# Designing a minibinder against YwqK

The target is the toxin-antitoxin system protein YwqK from Faustovirus.

Target sequence: MSYNCYLMKFNFAFIKLKFVCYKTPKGGTMSAPKKPQVLIEEFEHGKCESEITSTDGRDIIKHGPSKTWLKSRLVLSEHYKHGKRDGLQTKYYTNGDVYKTVNWVDGVKHGDVCVNLENGNCVKYTNVNGEISGPKYTWNARGDLIECVEFD

Starting binder sequence: MDERLRSLSGLEGDDDYDEVLRDLDEMRKQVEELKKNGPHTEELAIALRLFEEFVKKLEEIFDDDI

Structure prediction before any mutation:
């Protein structure tokens, strides 16, 4: 069983968009595994690679992991379902350390947020339907709780 | 230019991001120009949507709250 593979490209002045789309073989079976379709968005100083769904290069919708690099350094890793952020989003410092994690549900911030500040402080709070709710904690680099602010 | 955008990208003193911020500004201008002229095909409309989303994603990386 062989799979059809093609590459589509769009070239604007400052960005190149390219993606690899796989089609089901003619007369194919339902059970054949498919490679993920990937959208690649490149500019001189960075790129983003995202798994997508599409129909013959149309209805291109992000679905699955998405990663963004600036100057060859990973700065963002996130997940999409049906074109909306869904799951864990991780932002990085340029040295590769985790700066921030955010949880998303159906395109809206929902769940825990953790921030690691340059001074060693750690901030944690929770989003409910896009808004901070409940306590927001701050710890210093020694692990001491130094602030707690309650949000309605 | 907003210094806060640069500081949110990581360690201090990394001038590499001035070039990224300049590119981002140019890409935003290109998106606006393309929107005014309108895409002529469905494929170009899809590409423009993806391009605009990419620019917004880059803006969010540099303009982030704690």
């Amino acid at each position: 069983m062989s799979y059809n593979c093609y590459l589509m490209k769009f070239n604007f002045a400052f960005i190149k968009l390219k993606f690899v789309c796989y089609k089901t073989p003619k007369g194919g079976t339902m059970s054949a595994p498919k490679k993920p379709q990937v959208l690649i968005e490149e500019f001189e100083h960075g790129k983003c690679e995202s798994e997508i769904t599409s129909t013959d290069g149309r209805d291109i919708i992000k679905h699955g992991p998405s990663k963004t690099w600036l100057k060859s350094r990973l700065v963002l890793s996130e997940h999409y379902k049906h074109g909306k952020r869904d799951g864990l989003q991780t932002k990085y410092y340029t040295n590769g350390d985790v700066y921030k994690t955010v949880n998303w549900v159906d395109g809206v911030k929902h769940g825990d947020v953790c921030v690691n500040l340059e001074n060693g402080n750690c901030v944690k709070y929770t989003n409910v339907n896009g808004e901070i709710s409940g306590p927001k904690y701050t710890w210093n680099a020694r692990g001491d709780l130094i602030e707690c602010v309650e949000f309605d | 230019m907003d210094e806060r955008l640069r500081s949110l990208s990581g360690l201090e003193g990394d001038d590499d991001y001035d070039e990224v911020l300049r590119d981002l500004d140019e890409m935003r201008k290109q998106v606006e120009e393309l929107k005014k002229n309108g895409p002529h095909t469905e494929e170009l409309a899809i590409a423009l949507r993806l391009f605009e989303e990419f620019v917004k994603k880059l803006e969010e990386i540099f303009d982030d709250d704690i």

All structures, contacts and outcomes described here are predicted by a model, and none has been measured.

## The binder's helices and the target's Phe43

The first variant combines E12L and F54L. The binder's Glu12, in helix 1, has no lasting contact, while its Phe54, in helix 3, lies against the target's Ile15, Glu41, Phe43 and Cys48. The variant is superior to the start by the score and becomes the working design, which is replaced only when a variant surpasses it. Leu12 reaches the target's Leu70, and Leu54 keeps Glu41 and Phe43. The added hydrophobic contact, an easier fit at 54, or both may be responsible.

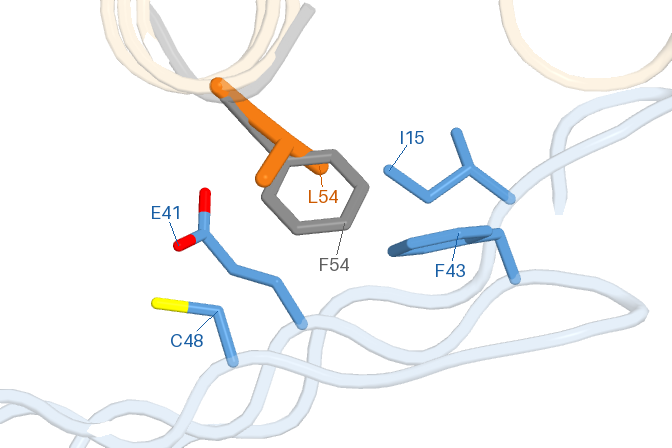
F54L beside the target's Ile15, Glu41, Phe43 and Cys48, with the old side chain gray, the new one orange and target residues blue. These views use one predicted model apiece and draw its polar contacts as dashes; the text goes by what most predictions agree on, which may be fewer bonds.

Next come D16M, E26P, E42Y and E43Y. In order, the old residues pair with the target's Lys71, touch Phe14, pair with Arg58 and touch Phe10. By the score, this variant is inferior. The new side chains all find partners, but two salt bridges disappear, and the binder's Asp23 loses the target's Phe43 and its hydrogen bond to the His45 backbone. Proline, which cannot donate a backbone hydrogen bond, may distort helix 2.

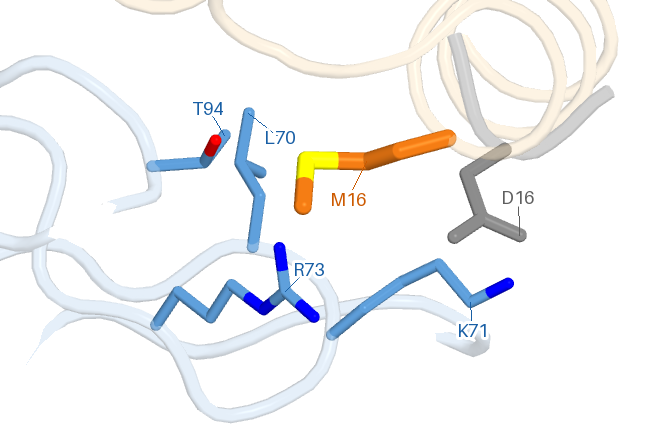
D16M with the target's Leu70, Lys71 and Arg73.

E26K and Q30E alter helix 2 where it touches the target's Phe14 and Phe12, respectively. The score is essentially unchanged. Lys26 adds a salt bridge to the target's Glu44, and Glu30 hydrogen-bonds to the backbone of Ala13 and Phe14. Such bonds may gain little over bonds to water.

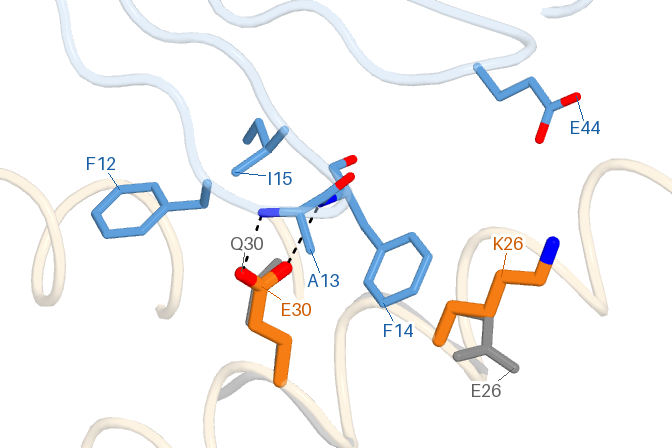
Q30E and E26K near the target's Phe12, Ala13, Phe14 and Glu44.

## Helix 3 along the target's strands

L11I, K57L, L58Y and I61V are made together. The binder's Leu11 touches the target's Tyr93, Leu58 touches Phe43, and Ile61 touches Leu76. Lys57 rests on the target's Cys48 and Leu76 while bonding to Ser66 and Glu78. The result is far inferior by the score. Leu57 keeps the packing but cannot form the hydrogen bond or salt bridge, a plausible cost. Tyr58 also adds bulk against the target's Phe43 and Leu70, so the blame may be shared.

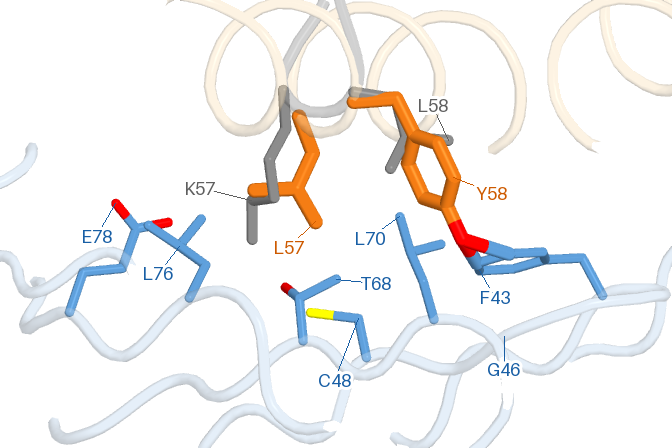
K57L and L58Y among the target's Phe43, Cys48, Leu70, Leu76 and Glu78.

Another variant carries L11N, E42L, L54N and I61W, replacing residues that meet, in order, the target's Tyr93, Arg58, the Glu41 and Phe43 pair, and Leu76. It proves inferior by the score. Asn54 hydrogen-bonds to the target's Glu41 but leaves Phe43, and Trp61 trades Leu76 for Leu70, Val75 and Lys91. A polar group at 54 probably suits its hydrophobic surroundings poorly.

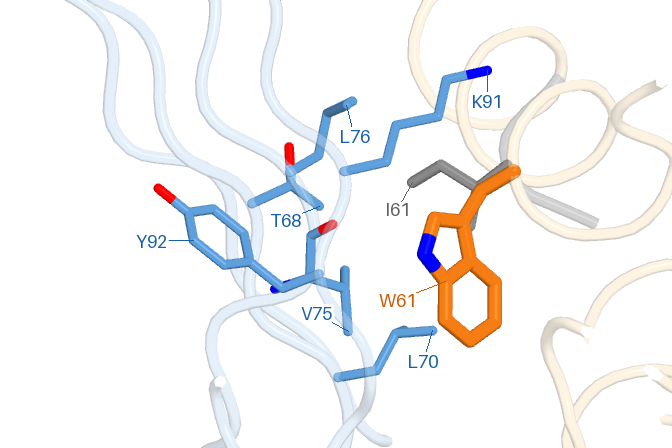
I61W with the target's Leu70, Val75, Leu76 and Lys91.

Now consider E43Q, A47G, L58F and I66L. The binder's Glu43 and Ala47 touch the target's Phe10, with Ala47 also on Phe12. Leu58 meets the target's Phe43, and the terminal Ile66 covers Val115, Leu117 and Val123. The score marks this variant as far inferior. Gly47 makes only slight contact, and Leu66 loses the target's Val123. Phe58 spreads onto Thr68 and Leu70, while the binder's Asp23 and Met27 both leave the target's Phe43, suggesting that the ring crowds them out.

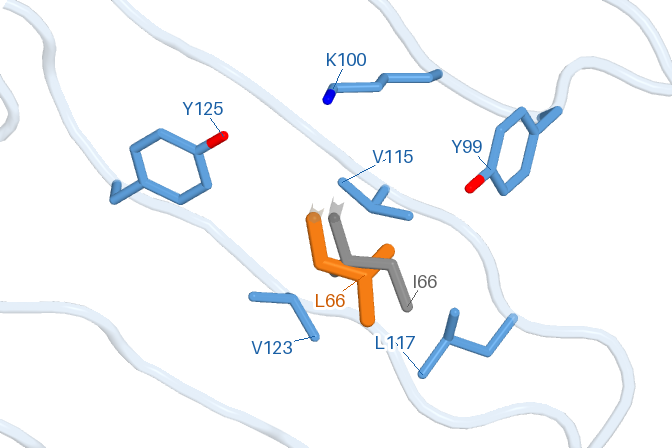
I66L by the target's Val115, Leu117 and Val123.

I46Y and I61S replace isoleucines that sit on the target's Ile60 and Leu76, respectively. This pair is inferior by the score. Tyr46 keeps the target's Ile60 and adds Arg58, and Ser61 stays by Leu76 while hydrogen-bonding to Arg85. The new bonds may not repay the hydrophobic surface given up at 61.

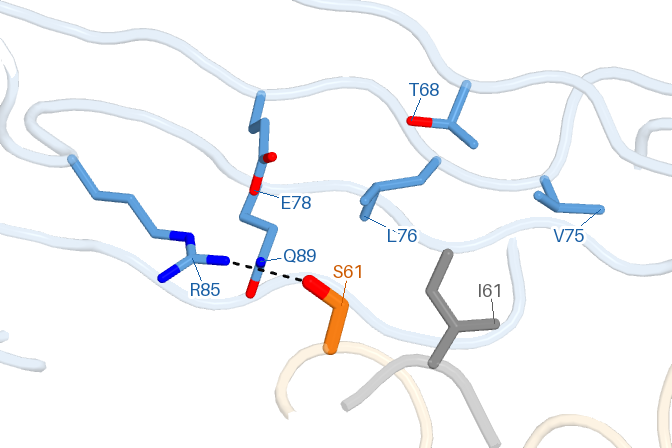
I61S near the target's Leu76 and Arg85.

L44I changes a residue touching the target's Phe12, and D64E lengthens one that forms salt bridges with Lys91 and Lys100. The score hardly moves. Ile44 only grazes the target's Phe10, and Glu64 has no stable partner, so the original contacts appear dispensable.

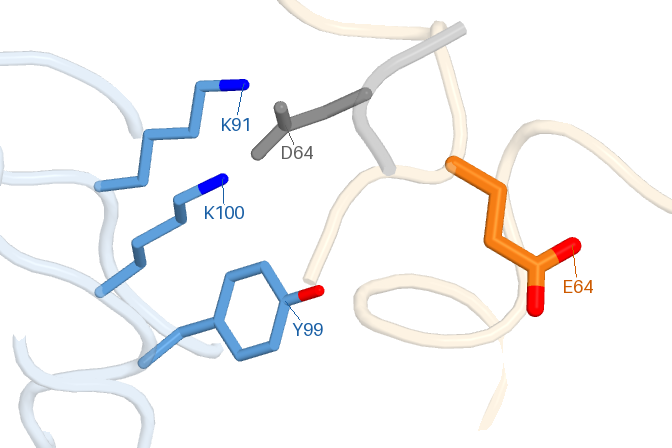
D64E with the target's Lys91, Tyr99 and Lys100.

K57Y and L58H change neighbors in helix 3: the lysine that bonds to the target's Ser66 and Glu78, and the leuc­ine on its Phe43. The variant is far inferior by the score. The model cannot place the binder with confidence, so no new contacts can be trusted. Losing the lysine's charge while introducing two rings may disrupt the middle of the interface.

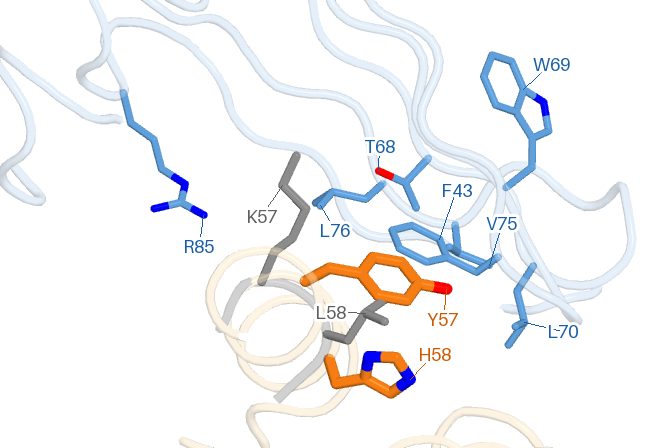
K57Y and L58H, in an uncertain placement, near the target's Phe43, Thr68, Leu70 and Leu76.

## The edges of the interface

L11D, E42P, L44F and E53K alter residues that respectively touch the target's Tyr93, pair with Arg58, touch Phe12 and pair with Lys62. By the score, the variant is level with the working design. Asp11 hydrogen-bonds to the target's Thr94 and Phe44 stays on Phe12, while Pro42 and Lys53 have no lasting partners. Their former salt bridges seem expendable, though a new one between the binder's Arg49 and the target's Asp59 may compensate.

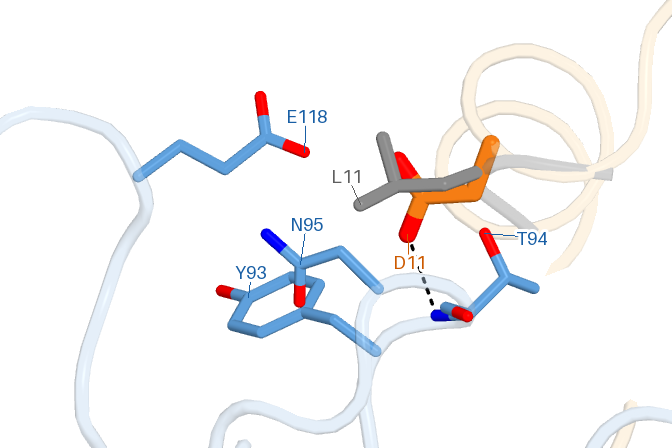
L11D beside the target's Tyr93, Thr94 and Glu118.

D14P, L34I, E42K and L44I follow. The binder's Asp14 has no regular contact, Leu34 and Leu44 touch the target's Phe12, and Glu42 pairs with Arg58. This variant is superior by the score, and all four swaps enter the working design. Pro14 makes no contact, Ile34 keeps the target's Phe12, and Lys42 and Ile44 only brush Arg58 and Phe10. The binder's Arg49 gains a salt bridge to the target's Asp59, but that also appeared in variants that did not improve. The contacts do not explain the gain.

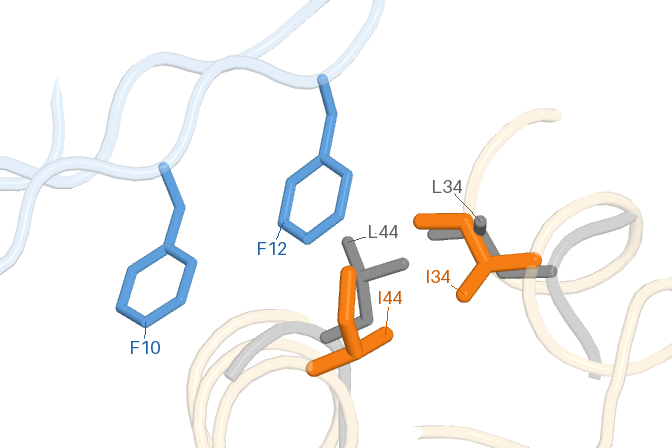
L44I and L34I with the target's Phe10 and Phe12.

D16S and E19R remove two helix 2 acids that both pair with the target's Lys71; Glu19 also touches His45. The outcome is inferior by the score. Ser16 has no stable contact, and Arg19 pairs with the target's Glu44 instead. Lys71 thus loses both acidic partners, and the binder's Leu12 and Val20 leave the target's Leu70, suggesting that the acids help position this region.

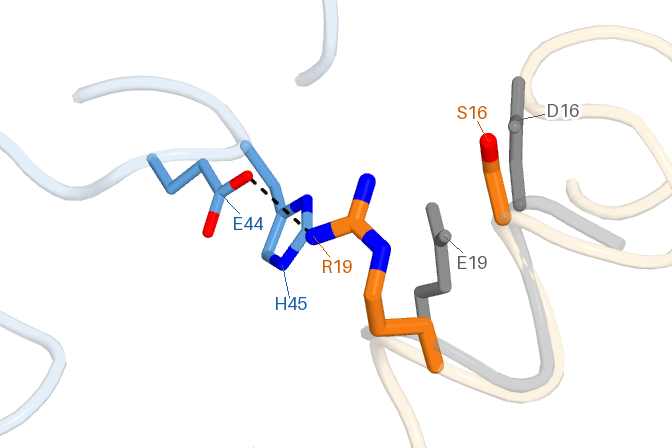
E19R and D16S near the target's Glu44 and His45, with the old binder laid onto the new pose.

The next variant carries I44R, R49K, E53D and L58M. The binder's Ile44 grazes the target's Phe10, Arg49 bonds to Asp59 and the Ile60 backbone, Glu53 pairs with Lys62, and Leu58 touches Phe43. The score shows no real difference. Arg44 reaches the target's Phe12, while Lys49 and Asp53 lose their partners at little apparent cost. Met58 keeps the target's Phe43 and adds Leu70, so a flexible chain seems to fit where the rings may not.

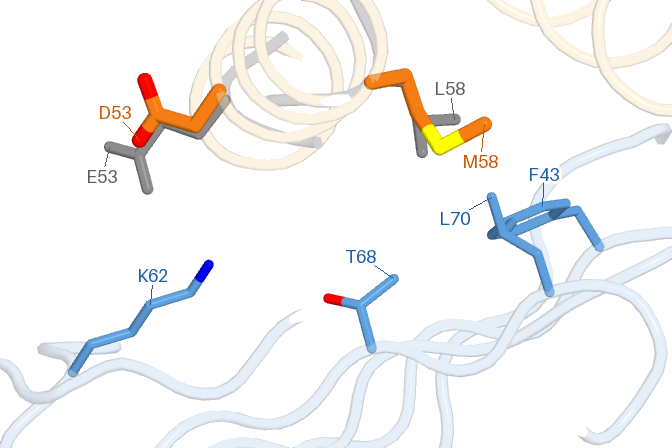
L58M and E53D with the target's Phe43, Lys62 and Leu70.

L11I, A47G, F51L and D64E are then combined. The binder's Leu11 meets the target's Thr94 and Tyr99, Ala47 touches Phe10 and Phe12, Phe51 touches Phe12 and Ile15, and Asp64 pairs with Lys91 and Lys100. This variant ties with the working design by the score. Ile11 and Leu51 keep their partners, whereas Gly47 and Glu64 barely reach the target. Since L11I and A47G are tolerated here, their companion swaps probably caused the earlier large declines.

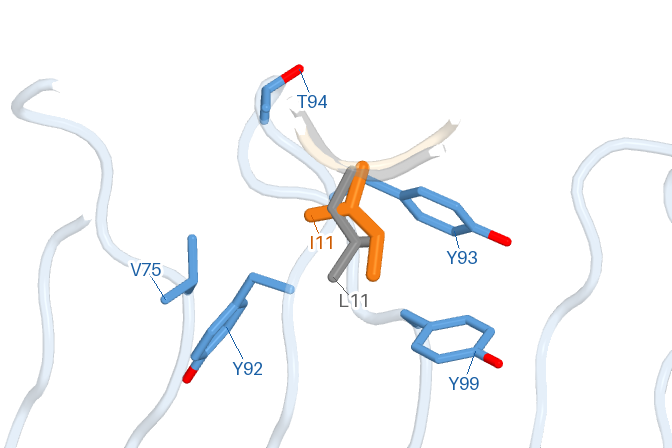
L11I by the target's Tyr93, Thr94 and Tyr99.

## Contacts from the target's Phe43 to Lys71

M27Y and K42W replace a methionine lying on the target's Phe43 and a lysine skimming Arg58. By the score, the pair is far inferior. Trp42 rests on the target's Gly57 and Arg58, and Tyr27 meets Ile15 instead of Phe43. The binder's Asp23 also loses the target's Phe43 and the His45 backbone, so the bulkier tyrosine may be unseating helix 2.

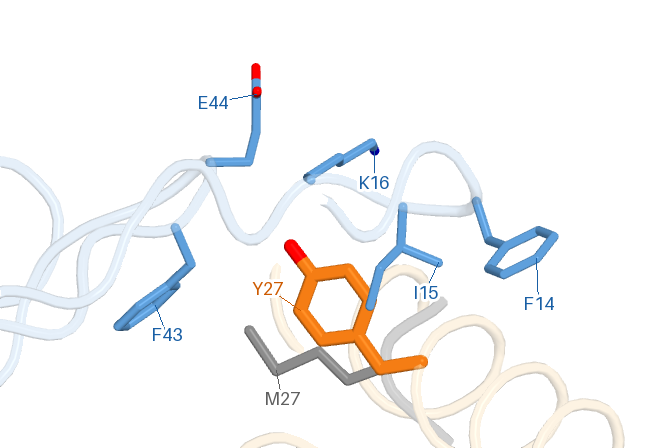
M27Y near the target's Ile15 and Phe43.

R6H, E19A, E26S and K57G all shorten side chains. The binder's Arg6 touches the target's Leu117, Glu19 meets His45 and Lys71, Glu26 touches Phe14, and Lys57 contacts Cys48, Ser66, Leu76 and Glu78. The variant comes out far inferior by the score. His6 loses the target's Leu117, Ala19 loses its salt bridge, and Ser26 keeps Phe14. Gly57 gives up all of the lysine's contacts and favors helices poorly, making it the likeliest cause.

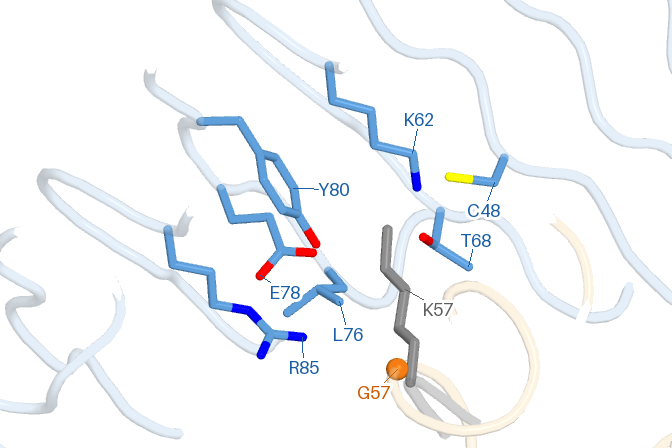
K57G among the target's Cys48, Leu76, Glu78 and Arg85.

D16E lengthens the acid paired with the target's Lys71, and R49H replaces the arginine bonded to Asp59 and the Ile60 backbone. The score places this variant as inferior. Glu16 still touches the target's Lys71 but pairs with Arg73, and His49 has no lasting contact. Because R49K lost the same bonds without a penalty, the redirected salt bridge, or histidine itself, is the more likely problem.

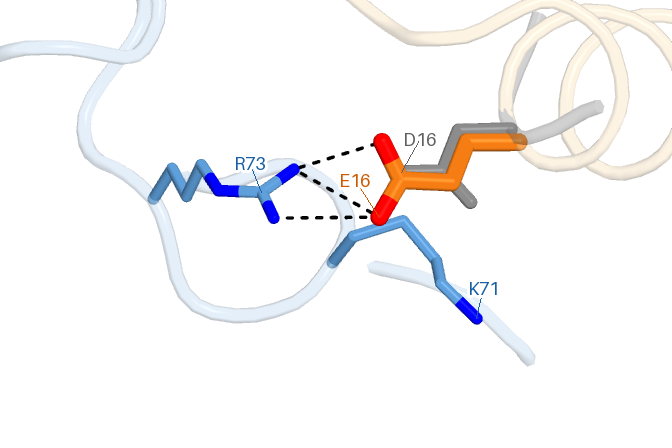
D16E with the target's Lys71 and Arg73.

R6E, R49H, L54F and D64N are tested together. The binder's Arg6 touches the target's Leu117, Arg49 pairs with Asp59, Leu54 sits on Ile15, Glu41 and Phe43, and Asp64 pairs with Lys91 and Lys100. This combination is far inferior by the score. The binder shifts, and Glu6, His49 and Asn64 have no stable partners. Phe54 keeps the target's Phe43 but moves toward His45, Gly46 and Thr68. This fits a preference for leucine at 54, although no variant isolates that swap.

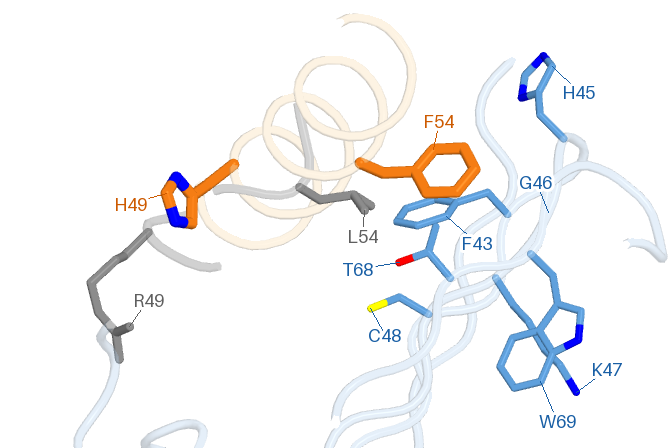
L54F and R49H, with the target's Phe43, His45, Gly46 and Thr68.

D23N, M27V, E43L and I46T span two helices. The binder's Asp23 and Met27 both touch the target's Phe43, and Asp23 hydrogen-bonds to His45. Glu43 touches the target's Phe10, and Ile46 touches Ile60. The result is far inferior by the score. The binder shifts, with Leu43 moving to the target's Met8 and Thr46 keeping Ile60. Asn23 turns to the target's Phe14 and Glu44, and Val27 to Phe12 and Ile15. Losing Phe43 here, along with the binder's Glu19 bridge to Lys71, probably leaves helix 2 poorly anchored.

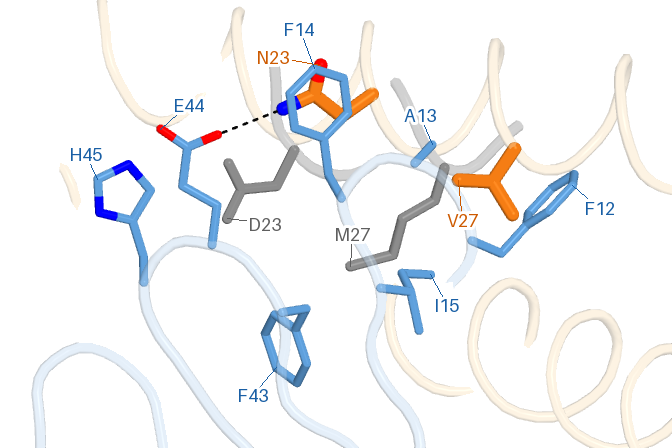
D23N and M27V near the target's Phe12, Phe14, Ile15, Phe43, Glu44 and His45.

## The whole interface

The best design carries E12L, D14P, L34I, E42K, L44I and F54L. It is superior to the start by the score, and its interface is predicted with confidence.

Final binder sequence: MDERLRSLSGLLGPDDYDEVLRDLDEMRKQVEEIKKNGPHTKEIAIALRLFEELVKKLEEIFDDDI

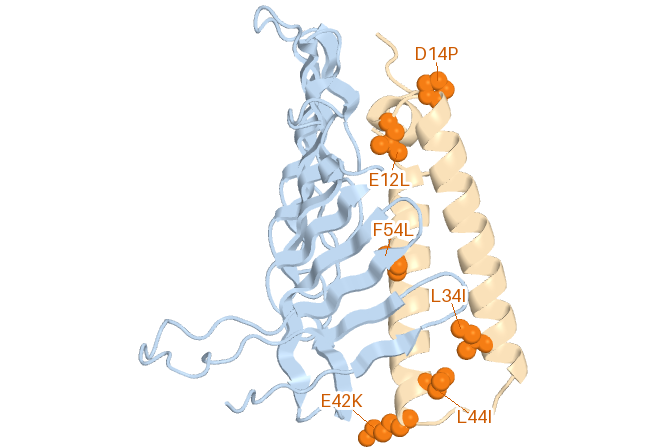
The final complex, with the target pale blue, the binder pale orange and side chains that differ from the start as orange spheres.

The predictions favor surrounding the target's Phe43 with nonaromatic hydrophobic side chains: Met27, Leu54, and leucine or methionine at 58. The binder's Asp23 adjoins this cluster and hydrogen-bonds to the target's His45. Further hydrophobic contacts join the binder's Leu12 to the target's Leu70, Ile46 and Leu50 to Ile60, Ile61 to Leu76, and phenylalanine or leucine at 51 to Phe12 and Ile15.

Among charged residues, the predictions favor the binder's Lys57, whose chain packs on the target while its tip reaches Ser66 and Glu78, and its Asp16 and Glu19 facing the target's Lys71. The salt bridges from binder positions 42, 49, 53 and 64 appear optional.

Because every variant changes several residues, each preference is an inference. On that footing, the predictions argue against replacing Lys57, placing rings at binder positions 27 or 58, putting polar residues at 54 or 61, and pulling helix 2 away from the target's Phe43 and His45.